A phenylalanine ends the chain of our target, a predicted nickel responsive regulator from Methanothermobacter, beside a set of strands rich in hydrophobic residues. Every structure and binding effect here comes from computation, and none from measurement.

The target: MVVVSVSLSEKLLAEIDALRDEMGFSGRSDVVRAAARLLIDEKRNMQELRGDINAVLFLIHKRNDEDMVTEIKHDYEDIISTQIHSHLKDGKCLELFIIEGESSRVRELTERFIACGRMAHIKLFTF

The starting 64-residue minibinder: MSKSSYSLEEIARVIKKALESAFPDNEVVVNVRRLGENELEVDIRIFDKDTGEELHRIRFVLRR

A model of the two together, with the target as the first chain:
């Protein structure tokens, strides 16, 4: 068994504690373990996508992270047909990417946004 | 069948679902207006359910 330490924002920790109580987890580590397994399962599901696909990638991020979003987008402009960017209250931005492309490229783009750790919300809808 | 059979209206519906997942405690209203053969205007308004205040508005054109 390995013990690690992680730093979390006060807001995220409060949400984890609320989820623990709502779902009946015995502790914070159990919530984190379940979340890690879900992310691992989601990665596997994305790897099962095949061929050319259409998707909507939805992001919420802080305004200060806009340059990072632009840098990542730049590497994937070949599959992004439309970007809708909107300023939200409280210093956040909303991004909607309409995506048409090869599934491995779409997966790669999505994983870049997940791994950067700066997105408050990430959702990929394939169709 | 072919991905080319997707309508612009279906894309707008997917966008609505995405916003509803991110704003579960708000009312998300999506209005669409056809501008041309391959153009759809999408107007999204997000309201505070308790006060009726418009919190966000997003307007754009989808093209195919």
């Amino acid at each position: 068994m390995v013990v690690v330490s992680v730093s979390l924002s006060e807001k995220l920790l409060a949400e984890i504690d609320a989820l623990r109580d709502e779902m009946g987890f015995s502790g914070r580590s159990d919530v984190v373990r379940a979340a890690a397994r879900l992310l691992i399962d989601e990665k596997r599901n994305m790897q099962e996508l095949r061929g050319d696909i259409n998707a909507v990638l939805f992001l919420i991020h802080k305004r200060n992270d806009e340059d990072m979003v632009t840098e990542i987008k730049h590497d994937y402009e070949d599959i992004i047909s439309t970007q809708i960017h909107s300023h939200l209250k409280d210093g956040k931005c909303l991004e909607l990417f309409i995506i048409e492309g090869e599934s491995s490229r779409v997966r790669e783009l999505t994983e870049r946004f997940i791994a950067c750790g700066r997105m408050a919300h990430i959702k990929l809808f394939t169709f | 069948m072919s991905k080319s059979s997707y309508s612009l209206e279906e894309i707008a519906r997917v966008i609505k679902k995405a916003l509803e997942s991110a704003f579960p405690d708000n009312e998300v209203v999506v209005n669409v207006r056809r501008l041309g053969e391959n153009e759809l205007e999408v107007d999204i308004r997000i309201f505070d359910k308790d006060t009726g205040e418009e919190l966000h508005r997003i307007r754009f054109v989808l093209r195919r």

The binder meets these strands mainly with its first helix and third strand. Each step alters the best design so far, and all substitutions are in the binder.

Problem: Is p.Ala18Pro/p.Phe60Tyr predicted to strengthen or weaken binding?

Solution: To weaken it greatly. Ala18, in the helix, lies against target Phe58 and Phe125, and Phe60, in the third strand, against target Ile84. The variant cannot be placed reliably. Proline disrupts helices and tyrosine adds a polar hydroxyl, so either could be responsible.

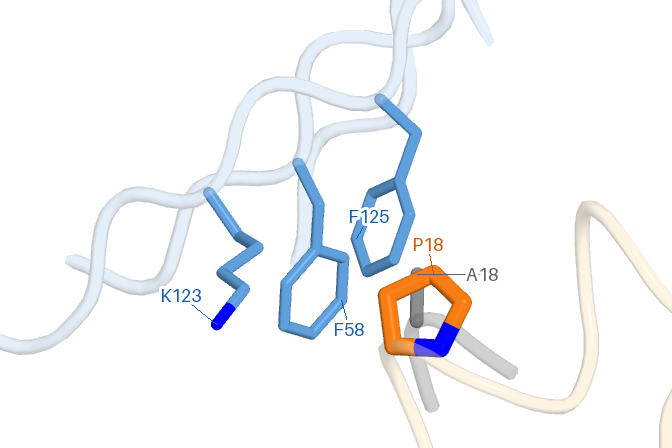
Here p.Ala18Pro is laid onto the earlier pose near target Phe58, Lys123 and Phe125, with the old side chain gray, the new orange and target residues blue. Here and below, any dashes link polar atoms that lie close in one sampled model; a bond that most other predictions lack is treated as absent in the text.

Problem: Would we regret ordering p.Val14Thr?

Solution: Not really; predicted binding is about unchanged. In the helix, threonine keeps valine's contacts with target Val56 and Phe125 and adds Phe127. Its similar shape probably makes it tolerable, but we keep valine.

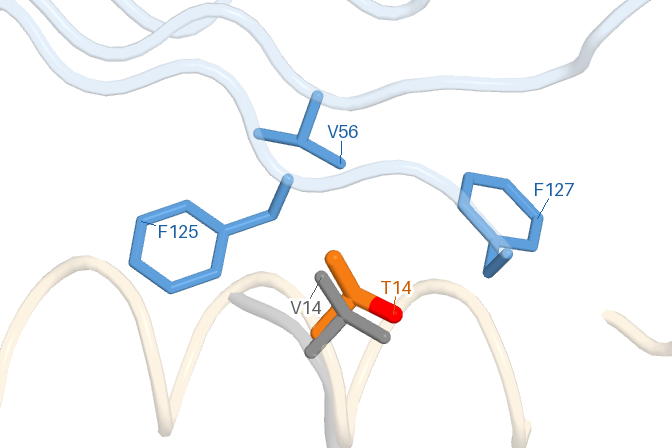
The p.Val14Thr substitution is shown with target Val56, Phe125 and Phe127.

Problem: Is p.Ile11Phe a gain-of-affinity substitution?

Solution: No, predicted affinity falls. This helix position now touches target Phe125 as well as Phe127, but binder Val14 loses target Val56. The bulky ring may shift the helix.

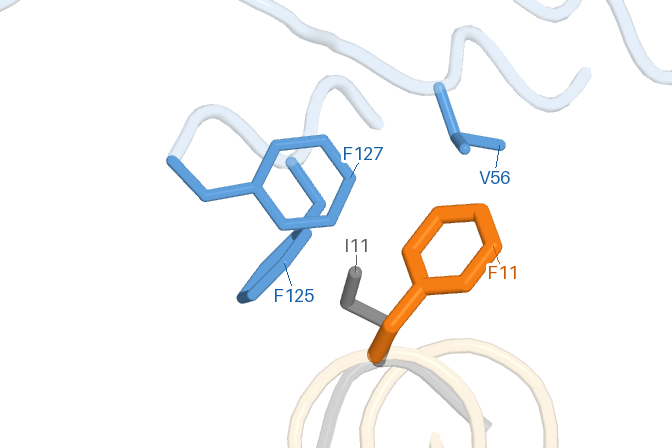
For p.Ile11Phe, the old binder is laid onto the new pose by target Val56, Phe125 and Phe127.

Problem: Any binding benefit from p.Glu53Val?

Solution: No predicted benefit, and no harm. Loop residue Glu53 forms a salt bridge with target Lys89, whereas valine makes no lasting contact. The bridge seems dispensable, though Glu53 stays.

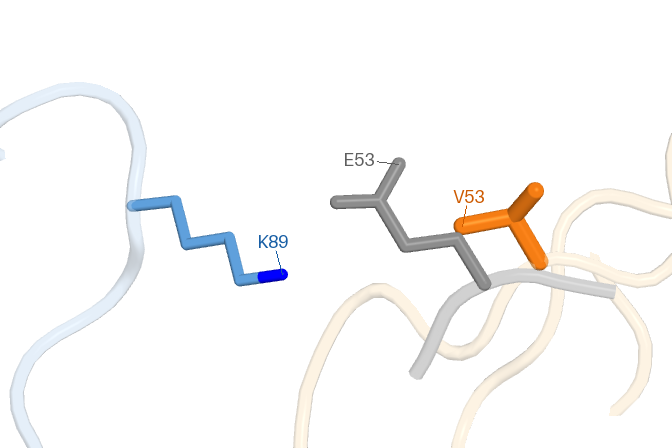
The p.Glu53Val substitution appears beside target Lys89.

Problem: What's the binding verdict on p.Leu55Gln?

Solution: Indifferent, with no real change predicted. Leu55, in the third strand, only grazes target Lys89, and the glutamine variant makes a backbone hydrogen bond to it. That apparently adds little, and leucine remains.

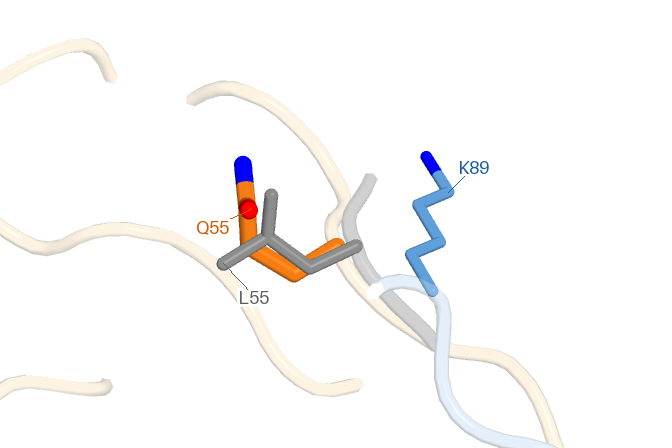
Target Lys89 is drawn with p.Leu55Gln.

Problem: Is p.Phe60Ala predicted to strengthen or weaken binding?

Solution: To strengthen it, and we carry it forward. Alanine still touches target Ile84. Binder Leu62 gains target Thr82 and Ile84, and binder Glu10 gains Phe127, although binder Ile15 loses Leu96. Removing the ring may let this particular design settle differently.

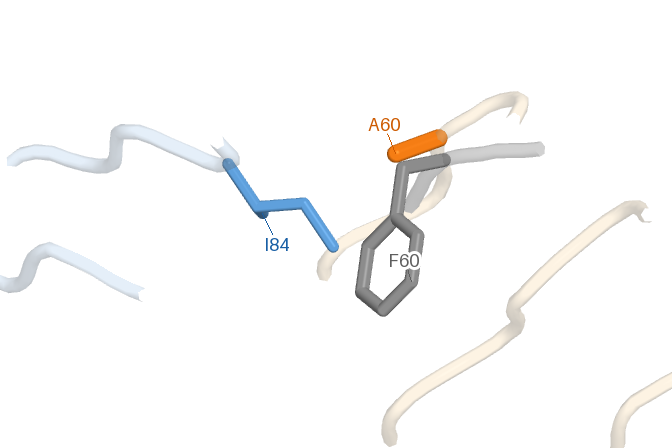
The p.Phe60Ala substitution is shown against target Ile84.

Problem: Would we regret ordering p.Glu10Arg?

Solution: Probably; predicted binding gets much worse. Both side chains reach from the helix to target Phe127, but with arginine, binder Tyr6 loses target Asn54 and Phe127. The longer, oppositely charged residue may unsettle that neighboring loop.

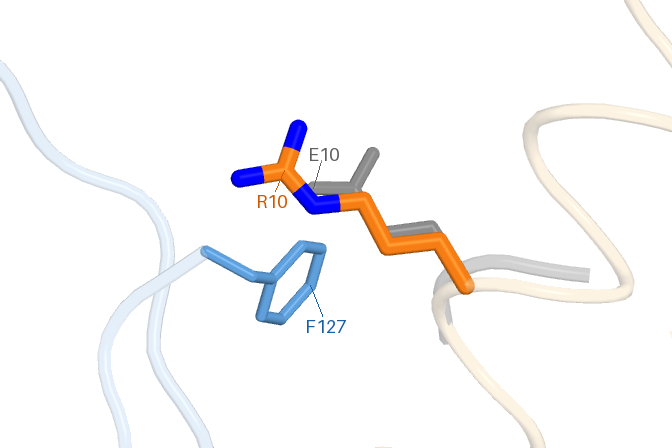
Target Phe127 is drawn beside p.Glu10Arg.

Problem: Is p.Ser21Asp a gain-of-affinity substitution?

Solution: No, it sharply reduces predicted affinity. Ser21, in the helix, hydrogen-bonds to target His121; aspartate loses that bond and merely brushes Phe125. A larger, charged group may sit poorly where a small hydroxyl fits.

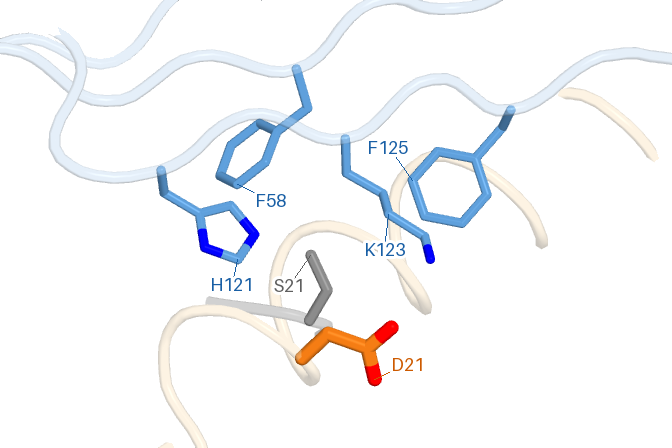
The p.Ser21Asp substitution appears among target Phe58, His121, Lys123 and Phe125.

Problem: Any binding benefit from p.Val14Ile?

Solution: None; it is a large predicted liability. Isoleucine meets the same target residues as valine now does: Val56, Phe125 and Phe127. The contacts do not explain the loss, but threonine's earlier tolerance suggests a size limit.

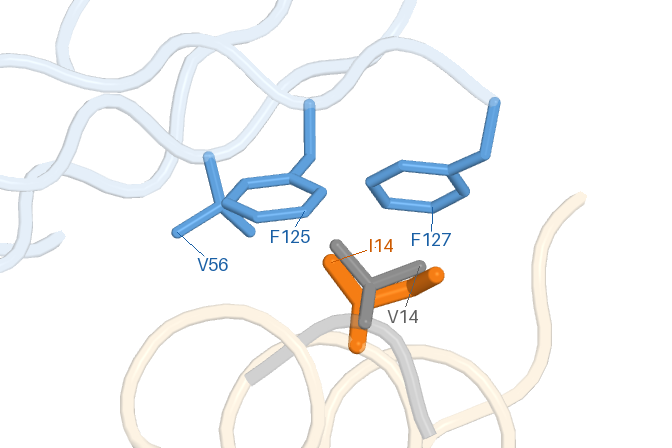
Target Val56, Phe125 and Phe127 surround p.Val14Ile.

Problem: What's the binding verdict on p.Ser21Ala?

Solution: Unfavorable, with much weaker binding predicted. Alanine lacks the hydroxyl that can bond to target His121, and no dependable pose emerges. Together with aspartate, this suggests a preference for a small, neutral, polar residue.

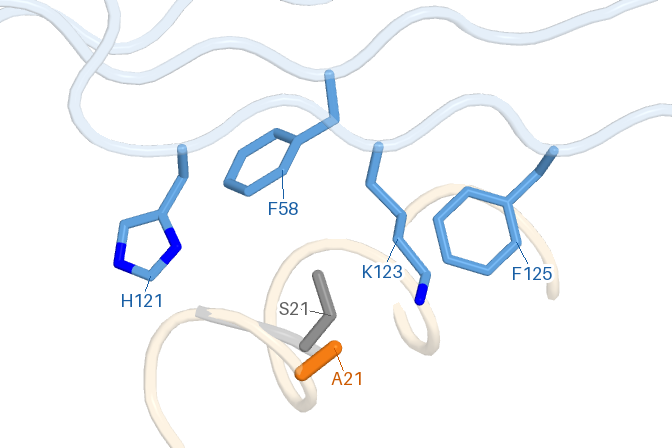
The p.Ser21Ala substitution is shown with target Phe58, His121, Lys123 and Phe125.

Problem: Is p.Leu62Gln predicted to strengthen or weaken binding?

Solution: To weaken it greatly. Leu62, in the third strand, rests against target Thr82, Ile84 and Ile98; glutamine keeps only Thr82. Binder Phe23 and Ile58 also lose target Leu94. A polar amide is probably a poor partner for the isoleucines.

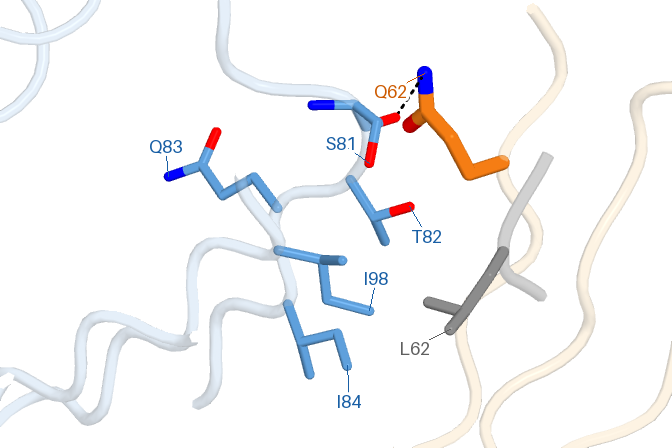
Target Ser81, Thr82, Gln83, Ile84 and Ile98 are drawn around p.Leu62Gln.

Problem: Would we regret ordering p.Ile11Val/p.Phe47Leu?

Solution: No, predicted binding improves, and both are kept. Val11 retains target Phe127 and adds Ile98, while position 47, in the second strand, has no stable target contact before or after. A smaller residue at 11 may fit better, but neither substitution is tested alone. The gain comes despite binder Ser21 losing its hydrogen bond and binder Arg64 its salt bridge to target Glu100.

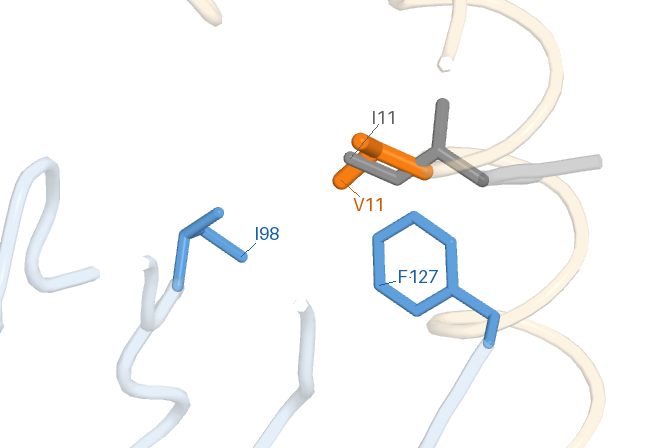
The p.Ile11Val substitution appears with target Ile98 and Phe127.

Problem: Is p.Val14Phe a gain-of-affinity substitution?

Solution: No, predicted affinity drops steeply. The ring still meets target Val56, Phe125 and Phe127, but binder Glu10 loses Phe127. As with isoleucine, extra bulk probably crowds the helix against the target.

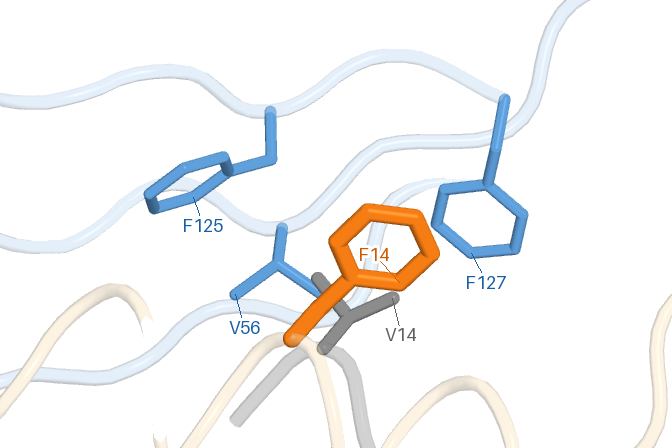
The p.Val14Phe substitution is shown with target Val56, Phe125 and Phe127.

Problem: Any binding benefit from p.Tyr6Lys/p.Glu10Lys?

Solution: None; the pair is a serious predicted liability. Loop residue Tyr6 lies against target Asn54, Glu100 and Phe127 and hydrogen-bonds to Glu100; lysine holds none of these. Lys10 still touches Phe127. Losing the tyrosine may hurt, but so may a positive charge at 10, as arginine suggests.

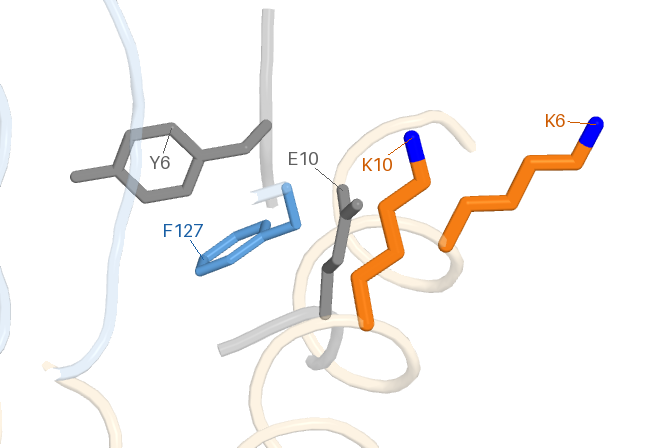
For p.Tyr6Lys/p.Glu10Lys, the old binder is laid onto the new pose near target Phe127.

Problem: What's the binding verdict on p.Leu19Phe?

Solution: Favorable, with stronger binding predicted, so we keep it. This helix position retains target Phe58 and Leu94 and now reaches Leu96, while binder Ser21 regains its bond to His121. This hydrophobic patch seems to have room for a ring.

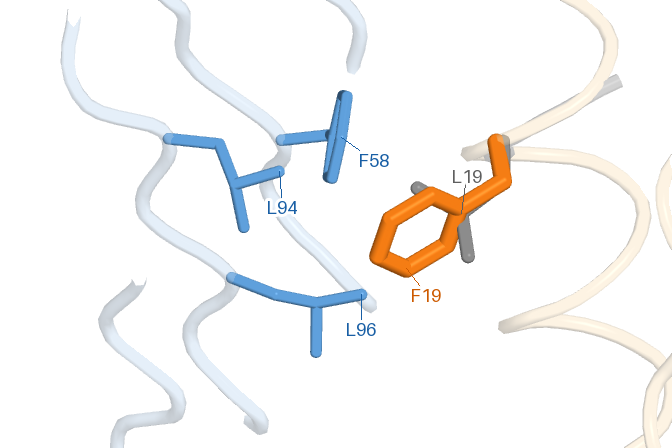
Target Phe58, Leu94 and Leu96 are drawn with p.Leu19Phe.

Problem: Is p.Val11Gln/p.Ala18Arg predicted to strengthen or weaken binding?

Solution: To weaken it greatly. Val11 faces target Ile98 and Phe127, and Ala18 faces Phe58 and Phe125; the variant finds no convincing placement. Both substitutions put longer, polar side chains against hydrophobic surface, and we cannot divide the blame.

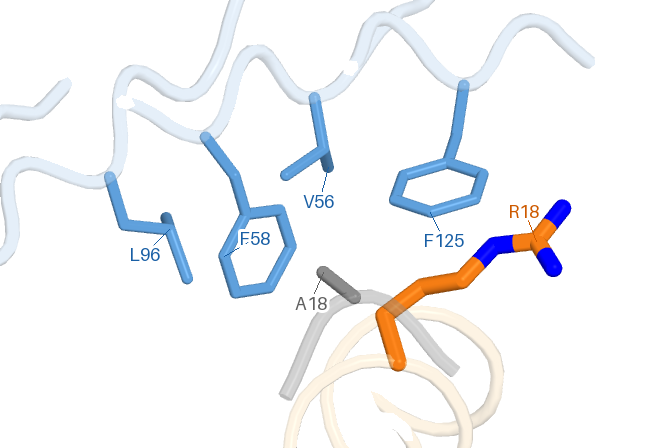
The p.Ala18Arg substitution appears among target Val56, Phe58, Leu96 and Phe125.

Problem: Would we regret ordering p.Ala60Phe?

Solution: Not really; predicted binding stays about level, and alanine remains. Either residue touches target Ile84, though with the ring, binder Lys17, Ser21 and Phe23 lose contact with target Phe125, His121 and Leu88, respectively. Alanine's earlier advantage apparently depends on the surrounding sequence.

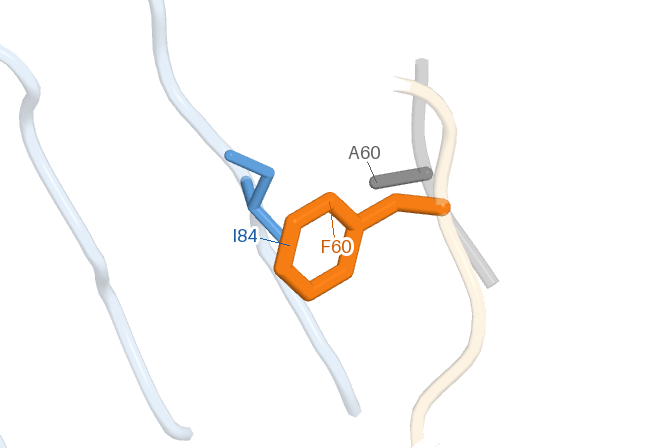
The p.Ala60Phe substitution is shown against target Ile84.

Problem: Is p.Ala22Gly a gain-of-affinity substitution?

Solution: Yes, predicted affinity improves, and glycine is kept. Ala22, at the helix's end, presses on target Phe58 and His121; glycine only skims these and Ile60. Binder Phe23 gains target Leu94, while binder Ile58 loses Ser86. Extra room or flexibility may help the following loop settle.

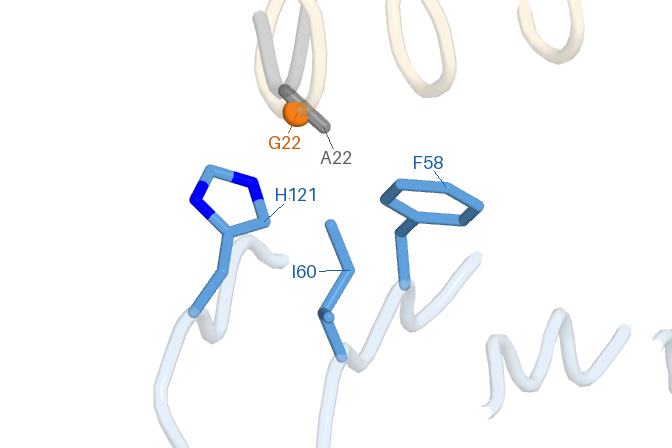
Target Phe58, Ile60 and His121 are drawn around p.Ala22Gly.

The best design overall carries p.Ile11Val/p.Leu19Phe/p.Ala22Gly/p.Phe47Leu/p.Phe60Ala. It is predicted to bind far better than the start, with a confidently modelled interface.

Its sequence: MSKSSYSLEEVARVIKKAFESGFPDNEVVVNVRRLGENELEVDIRILDKDTGEELHRIRAVLRR

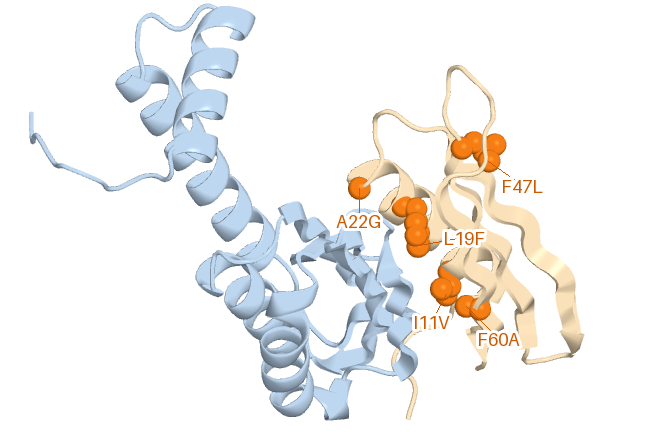
The final complex shows the target in pale blue and the binder in pale orange, with side chains that differ from the start as orange spheres.

So what does this target want? The predictions favor a closely fitted, largely hydrophobic helix face: compact binder residues at 11, 14 and 18 against target Val56, Phe58, Ile98, Phe125 and Phe127, phenylalanine at 19 over target Phe58, Leu94 and Leu96, and glycine at 22 ahead of Phe23. At the edges, they favor keeping binder Tyr6 by target Glu100, Glu10 by Phe127 and Ser21 by His121. In the binder's third strand, alanine suffices at 60 and leucine is preferred to glutamine at 62, while contacts with target Lys89 seem to matter little. They argue against a ring at binder position 11, anything larger than valine at 14, positive charge at 10 and replacing Ser21, and, less certainly, against proline or long polar residues on the helix's hydrophobic face.